# Editing a minibinder against a UPF0149 family protein

The target is a UPF0149 family protein from a Gammaproteobacteria bacterium, and the sequence shown may be one domain of it. Its binding site is mostly helical, with nonpolar side chains set among many acidic ones.

Target sequence: MSENDLSSLALLASLSLHESELHGLVSGMIVRTPNGDEEAIARLVDRMRPGLCDRHALEQFSKVVFDDLIDPDCAYRLLLPTDEEELSSRVTGLRLWLLGFLEAVRPLAERKLSGPQADFFHEFHADLEQVADMEDVDDSDEDDLEEIEEALSSILEFLRIGVLNMFEIVKDEDI

The binder has 67 residues and meets the target through three helices and an N-terminal loop.

Starting binder sequence: MKKKMKLKDIKPSYEKNIHHIRNFVKFYKRIKKKGASSSTLTKLFDSFLSTLSEESKEKLLSLLESQ

The two are predicted to dock like this:
Amino acid sequence: MSENDLSSLALLASLSLHESELHGLVSGMIVRTPNGDEEAIARLVDRMRPGLCDRHALEQFSKVVFDDLIDPDCAYRLLLPTDEEELSSRVTGLRLWLLGFLEAVRPLAERKLSGPQADFFHEFHADLEQVADMEDVDDSDEDDLEEIEEALSSILEFLRIGVLNMFEIVKDEDI
Amino acid sequence: MKKKMKLKDIKPSYEKNIHHIRNFVKFYKRIKKKGASSSTLTKLFDSFLSTLSEESKEKLLSLLESQ
């Protein structure tokens, strides 16, 4: 699925929520409830952000995100401002994505988990919190923007793999 | 007042963490067992490899070979 399609659906779903925050929320709700359909996911998101979303467009957005997560080619990617945007905007998008995702998966963090898969979740969740606590980027004053760009690319791929792995774990374990 | 970490300082910790490499290997093997295509596995492997330092690449290859 094209990123342009997701961005368009995000705008239709909400004029108030940043597309990255919405994508993080929806991603986290799907991971948390892997047997839910797009109507159930949209209901959970609407409960978390009351009155801010058009339900029909939110359901369509959620269906696209779900289809990306189950894609056998692992098509899922975090929805952030494109690499044509300022680095500061992309980092802000990442922070908003993390805000939404962490809020959505909080019930998993509160559940009693055991075994090696619980270790992955706790470690991944701690990594998410560390990234969410990162310093803001000022495009005009940073001498190391190229290093920050490289770090961003690596962290985005780490997060993508982590979300895909988390989804498979929760789906396989009925947790 | 505690200062936040720059993104570049978080990245080096992530790249050097053998735990993240082992988690990728587990995920890779899981989807391979579920029938993921050779093309998908190659793309996923190349994408993850591109995020790693040269030392970390050697660790990844070693872990895959030991399996």

All structures here are computed, so every effect on binding is a prediction rather than a measurement. Each design is made from, and compared with, the best one so far, called the parent sequence. Residues cited with numbers up to 67 belong to the binder, and those with higher numbers to the target.

## Design 1

Together, p.Arg30Tyr, p.Ile31Arg and p.Ser47Leu reduce predicted binding. In the starting binder, Arg30 on helix 2 hydrogen-bonds to target Asn165, Ile31 grazes Cys74, and Ser47 on helix 3 hydrogen-bonds to Glu157. The variant cannot be placed reliably on the target, so its contacts are unknown and no single edit can be blamed. The starting binder remains the parent sequence.

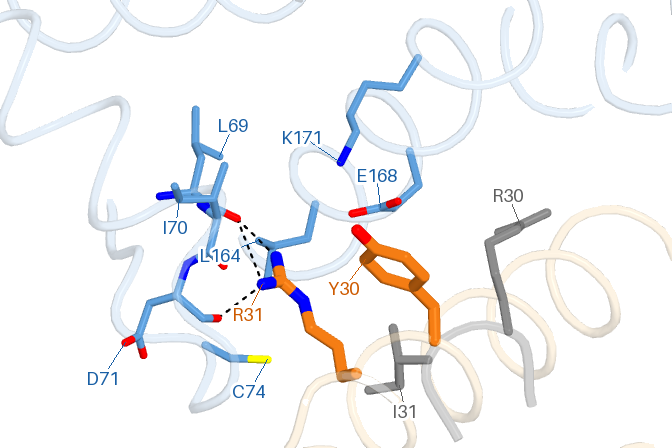
The edits p.Ile31Arg and p.Arg30Tyr, with old side chains gray, new ones orange, and target residues, including Cys74, Leu164 and Glu168, blue. Here and below, any dashes link polar atoms that lie close in one sampled model; only those that persist from model to model count as bonds in the text.

## Design 2

With p.Lys6Ser, p.Tyr14Phe and p.Asn23His, predicted binding is greatly improved. Loop position 6 trades a salt bridge with target Asp144 for contact with Glu135. On helix 1, Tyr14 meets only target Phe158, whereas Phe14 also reaches Asp127 and Val131. On helix 2, His23 keeps the contact with target Phe120 and adds a hydrogen bond to Glu123.

Nearby, binder His20 settles against Asp127, although a few contacts elsewhere disappear. Removing the tyrosine hydroxyl may let the ring sit more snugly, but this comparison cannot divide the credit. All three edits are carried forward.

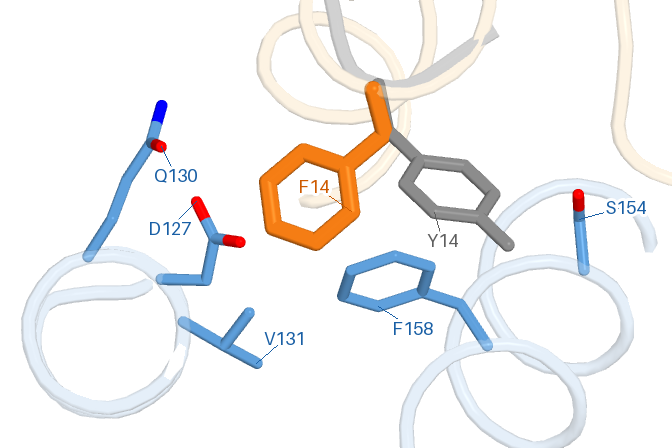
The edit p.Tyr14Phe among target Asp127, Val131 and Phe158.

## Design 3

The pair p.Lys2His and p.Phe14Asn is predicted to be severely damaging. Lys2, in the loop, only brushes target Asp133, while Phe14 lies against Asp127, Val131 and Phe158. Neither replacement holds a consistent contact, and binder Lys11 loses Ala151 and Ser154. Exchanging a broad nonpolar ring for a short amide seems the likelier cause. Neither edit is kept.

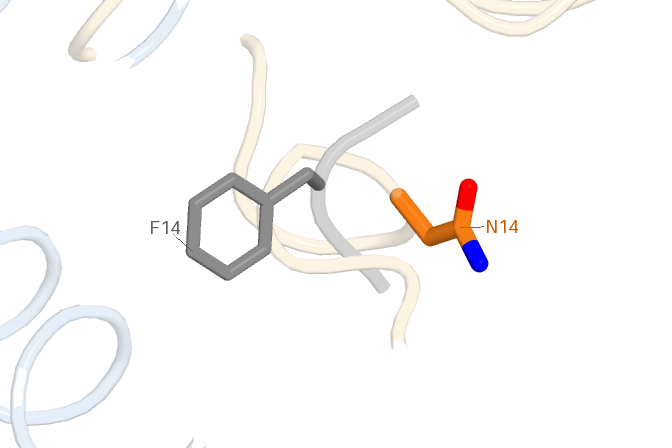
The edit p.Phe14Asn, with the earlier binder superimposed on the new pose.

## Design 4

Predicted binding is much weaker after p.Ile10Gly, p.Lys11Ile and p.Phe14Tyr, all on helix 1. Ile10 rests against target Gln130, Met134 and Ile155, while glycine, lacking a side chain, scarcely reaches Ile155. Position 11 shifts from Ala151 and Ser154 to Phe158, and Tyr14 finds no stable partner. Binder His20 also loses Asp127. Glycine may both leave a gap and loosen the helix, though its effect is not isolated. The parent sequence stands.

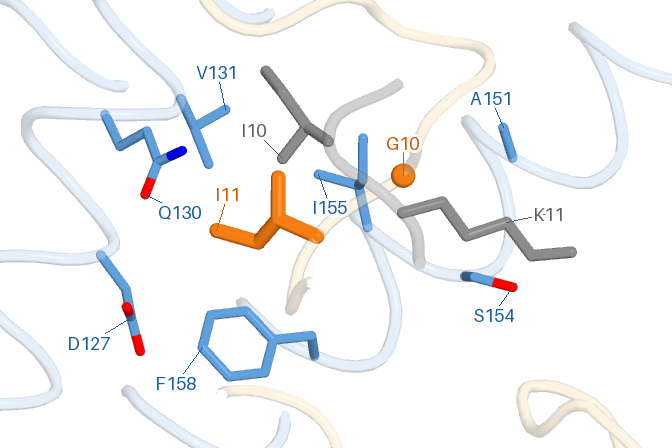
The edits p.Lys11Ile and p.Ile10Gly near target Gln130, Ala151, Ile155 and Phe158.

## Design 5

Combining p.Phe24Leu with p.Arg30Val on helix 2 sharply reduces predicted binding. In the parent sequence, Phe24 contacts target Ile161, while Arg30 lies along Ile169 and forms a salt bridge with Asp172. Leucine offers less surface than phenylalanine, and valine cannot pair with a carboxylate. Either loss could matter, but the variant's placement is too uncertain to tell. Both edits are dropped.

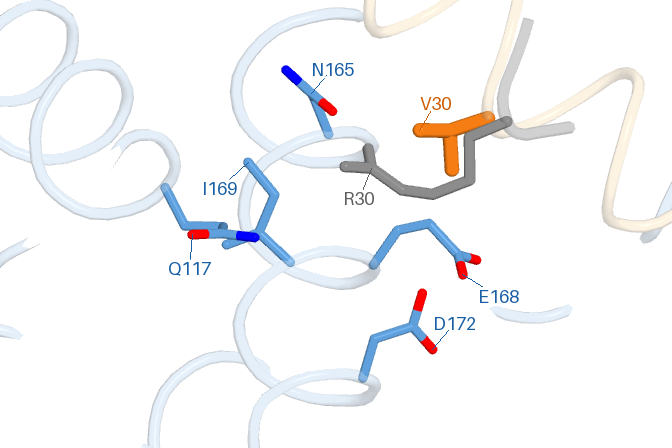
The edit p.Arg30Val with target Asn165, Glu168, Ile169 and Asp172.

## Design 6

The edits p.Phe27Val and p.Ser37Ala make predicted binding far weaker. Phe27 on helix 2 spans target Ile161, Leu164, Asn165 and Glu168, whereas loop residue Ser37 merely skims Asp73. No dependable model of the new complex emerges. Valine is short and less suited to helices, so the lost ring is a plausible but unproven explanation. The parent sequence is retained.

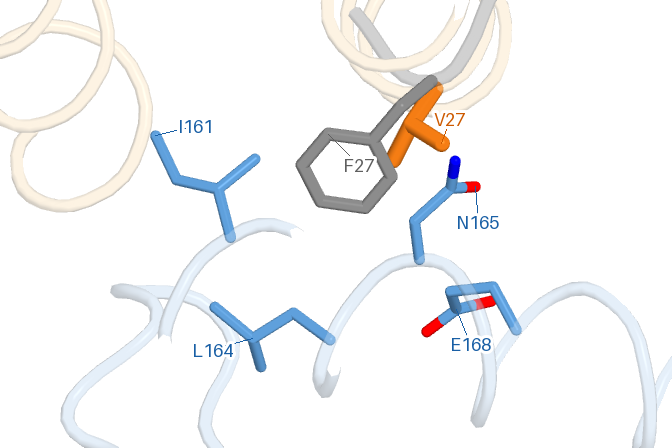
The edit p.Phe27Val, overlaid on the earlier pose, beside target Ile161, Leu164, Asn165 and Glu168.

## Design 7

Introducing p.Lys2Leu, p.Phe24Tyr and p.Phe27Gln is predicted to be highly damaging. Lys2 has only a marginal contact with target Asp133, but the two phenylalanines together cover Ile161 and Leu164. Their replacements would bring polar groups to this nonpolar patch, where shedding water may go uncompensated. This is an inference from the parent, since the variant has no reliable bound arrangement. None of the edits is kept.

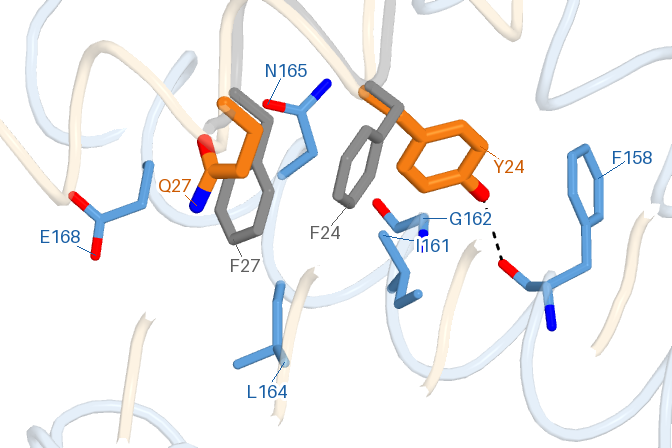
The edits p.Phe27Gln and p.Phe24Tyr near target Phe158, Ile161, Leu164 and Asn165.

## Design 8

On its own, p.Lys4Pro reduces predicted binding. Lys4 in the N-terminal loop runs along target Asp133, Met134 and Glu135, with its positive charge close to that of Arg95. Proline removes this potential repulsion but retains only the Glu135 contact. The lost contacts, or proline's constraint on the backbone, apparently outweigh any electrostatic relief. Lys4 stays.

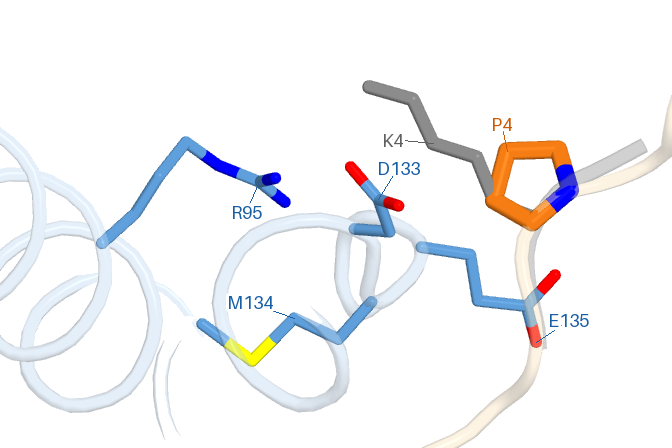
The edit p.Lys4Pro with target Arg95, Asp133, Met134 and Glu135.

## Design 9

The single reversion p.Phe14Tyr gives weaker predicted binding. The ring keeps target Phe158 and gains Ile155, but leaves Asp127 and Val131. Binder His20 also loses its hold on Asp127, hydrogen bond included. Because only a hydroxyl is added, that group seems to displace the ring and disturb its neighbor. This supports a contribution from Phe14 in design 2, and phenylalanine is retained.

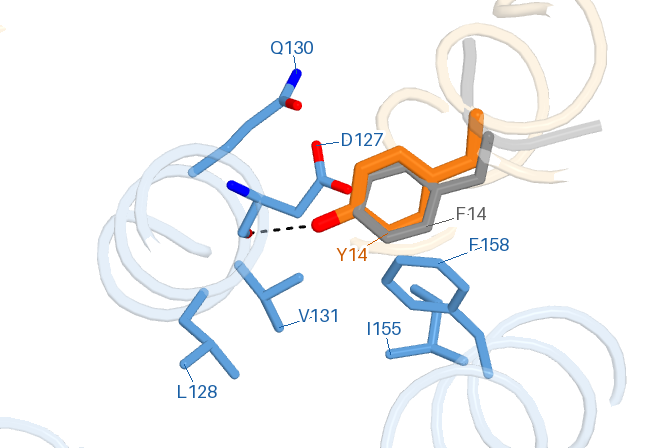
The edit p.Phe14Tyr among target Asp127, Val131, Ile155 and Phe158.

## Design 10

Predicted binding is improved by p.Ala36Phe with p.Ser38Glu. Neither original residue consistently touches the target. Phe36, in the loop before helix 3, now lightly meets target Cys74 and Glu168, while Glu38 on helix 3 still has no steady partner. Elsewhere, binder His23 gains contact with Asp119, and Thr40 loses a hydrogen bond to Asp73. These small shifts do not clearly explain the gain. Both edits enter the parent sequence.

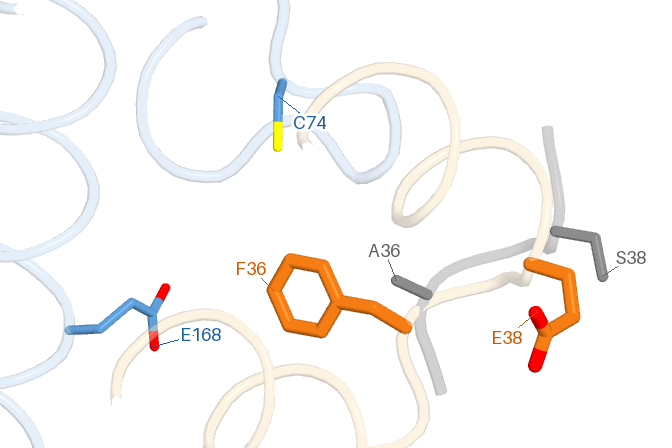
The edits p.Ala36Phe and p.Ser38Glu, shown with target Cys74 and Glu168.

## Design 11

The edit p.Ile10Leu is predicted to be tolerated, leaving binding essentially unchanged. On helix 1, leucine preserves the contacts with target Gln130 and Met134 but gives up Val131 and Ile155. Binder Phe14 picks up Ile155, perhaps compensating. A nonpolar side chain of this size seems sufficient, but with no clear gain the parent sequence keeps Ile10.

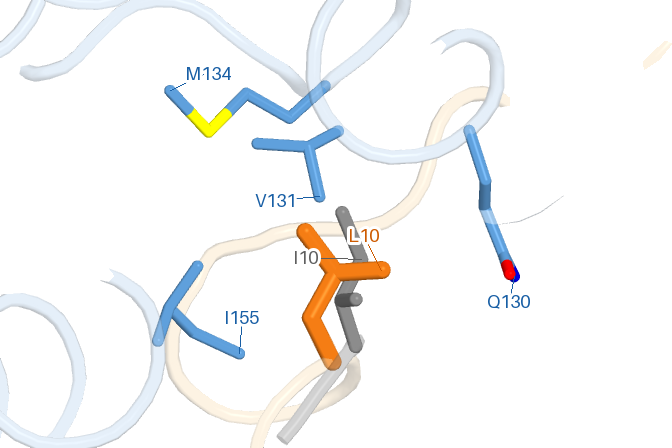
The edit p.Ile10Leu beside target Gln130, Val131, Met134 and Ile155.

## Design 12

With p.Phe14Arg and p.Phe27Arg, predicted binding is greatly reduced. The parent's rings cover two nonpolar patches on the target, Val131 with Phe158 and Ile161 with Leu164. The variant's position is unresolved, so no new contacts can be assigned. Although acidic residues border both patches, they probably cannot offset the cost of replacing the rings with charged groups. Both edits are discarded.

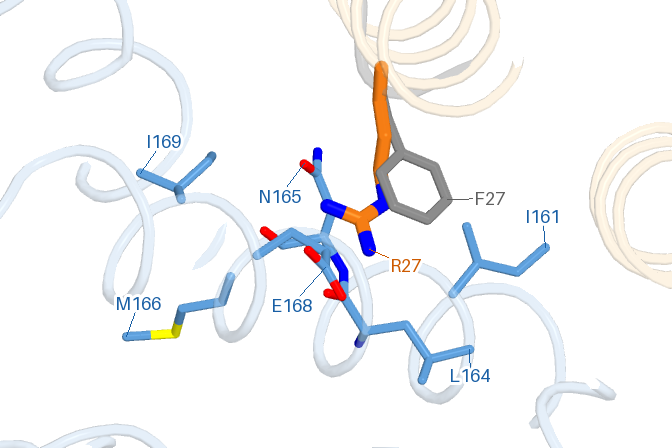
The edit p.Phe27Arg, overlaid on the earlier pose, near target Ile161, Leu164, Asn165 and Glu168.

## Design 13

Pairing p.Lys11Ile with p.Lys34Glu leaves predicted binding much weaker. Lys11 on helix 1 leans on target Ala151 and Ser154, and Lys34 on helix 2 forms salt bridges with Glu168 and Asp172. Glutamate at position 34 would be expected to turn that attraction into repulsion. However, the modeled complex is unreliable, and Ile11, also present in design 4, may share the blame. Both lysines remain.

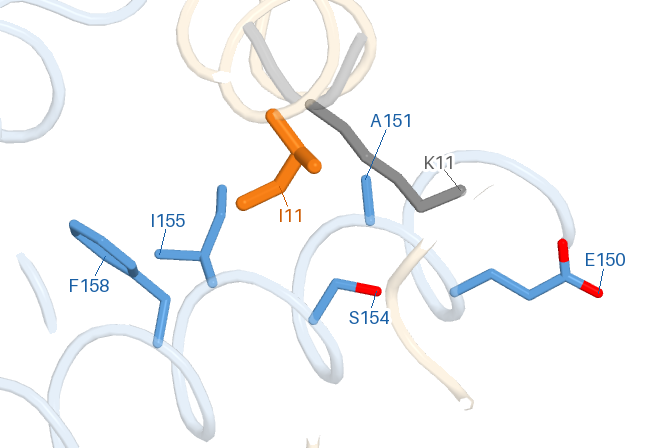
The edit p.Lys11Ile with target Ala151, Ser154, Ile155 and Phe158.

## Design 14

The lone edit p.His20Asn is predicted to be severely damaging. His20 on helix 2 touches target Phe158 and both lies against and hydrogen-bonds to Asp127. Asparagine keeps only Phe158, and a new hydrogen bond from binder Ser13 to target Gln130 does not make up the difference. The imidazole ring probably provides reach and geometry that the shorter amide lacks. His20 is retained.

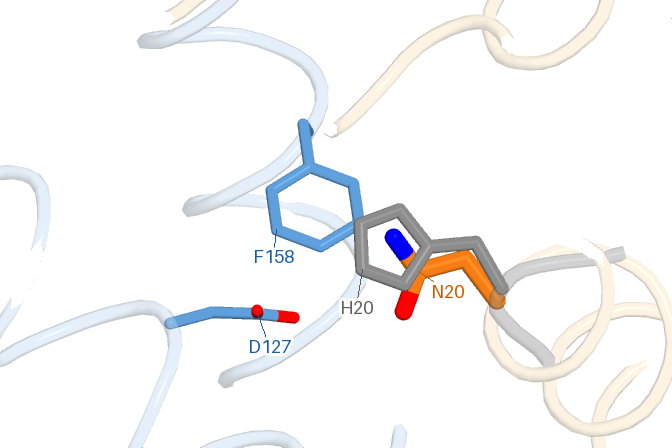
The edit p.His20Asn beside target Asp127 and Phe158.

## Design 15

Predicted binding is sharply reduced by p.Met5Val with p.Phe14Trp. Loop position 5 keeps its backbone hydrogen bond to target Glu135. Trp14 preserves the partners of Phe14, adds Ile155 and hydrogen-bonds to Gln130. Elsewhere, binder Lys8 loses its salt bridge with Asp144, His23 loses Asp119, and Phe27 loses Glu168. The larger ring may shift the binder, or valine may strain the loop; the contacts do not settle this. Extra local contacts need not make a better design, and neither edit is kept.

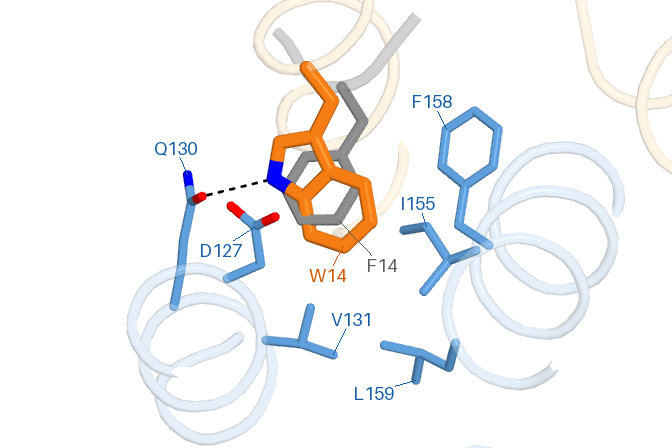
The edit p.Phe14Trp among target Asp127, Gln130, Val131, Ile155 and Phe158.

## Design 16

The combination of p.Ser6Lys and p.His23Asp gives far weaker predicted binding. Position 6 leaves target Glu135 and recovers its salt bridge with Asp144. Asp23 still meets Phe120 but loses Asp119 and the hydrogen bond to Glu123. A carboxylate is probably repelled by those two acidic target residues, although the edits are not tested separately. The parent sequence keeps Ser6 and His23.

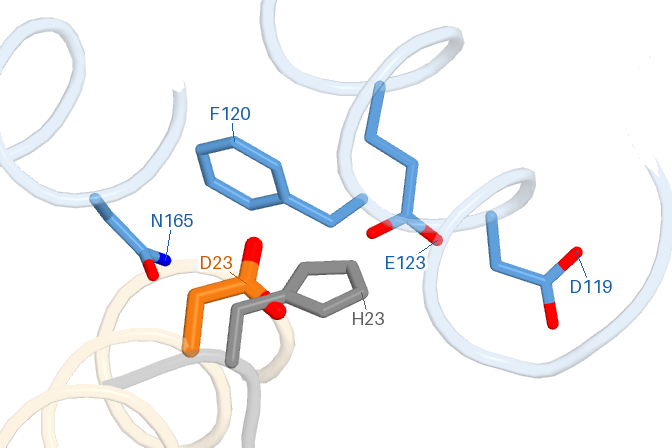
The edit p.His23Asp near target Asp119, Phe120 and Glu123.

## Design 17

The edit p.Ser47Ala is predicted to be advantageous. Ser47 on helix 3 hydrogen-bonds to target Glu157, whereas alanine makes only glancing contact with Glu157, Arg160 and Ile161. Binder Arg30 also gains contact with Glu168. The contacts alone hardly explain the result. Alanine may stabilize the helix, and the serine's hydrogen bond may be worth little in competition with water. The edit is carried forward.

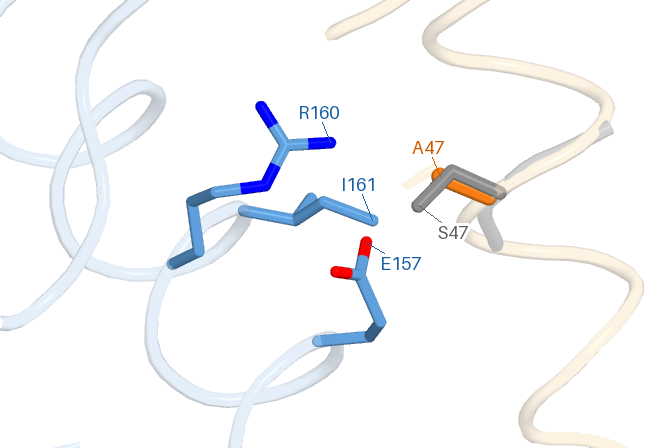
The edit p.Ser47Ala with target Glu157, Arg160 and Ile161.

## The resulting binder

Design 17 is the best overall, with much stronger predicted binding than the starting binder. It carries p.Lys6Ser, p.Tyr14Phe, p.Asn23His, p.Ala36Phe, p.Ser38Glu and p.Ser47Ala.

Final binder sequence: MKKKMSLKDIKPSFEKNIHHIRHFVKFYKRIKKKGFSESTLTKLFDAFLSTLSEESKEKLLSLLESQ

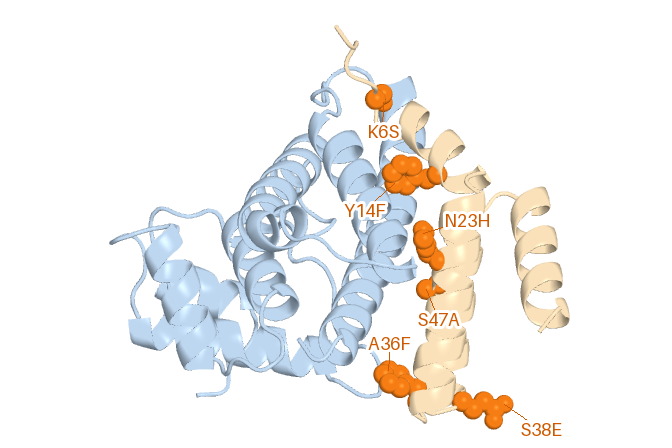
The final complex, with the target pale blue, the binder pale orange, and side chains that differ from the start as orange spheres.

## What this target wants

The predictions favor a nonpolar center with closely fitted side chains. Binder Leu7 and Ile10 cover target Met134 and Ile155, with leucine also tolerated at position 10. Against target Val131 and Phe158, position 14 does best as phenylalanine, and even an added hydroxyl is unfavorable. Binder Phe24 and Phe27 cover Ile161 and Leu164; every design replacing either fares much worse, though always with other edits present.

Around this center, the models favor partners for the target's acidic residues. The clearest case is His20 at Asp127. Combined edits also support His23 at Glu123, and Arg30 and Lys34 near Glu168 and Asp172. At the edges, lysine is preferred to proline at position 4, alanine is preferred to serine at 47, and Phe36 with Glu38 helps as a pair.

The predictions argue against shrinking the central nonpolar side chains or making them polar, and against placing carboxylates opposite the acidic rim. They also caution against judging an edit by one hydrogen bond or salt bridge, because the fit of the whole interface can change with it.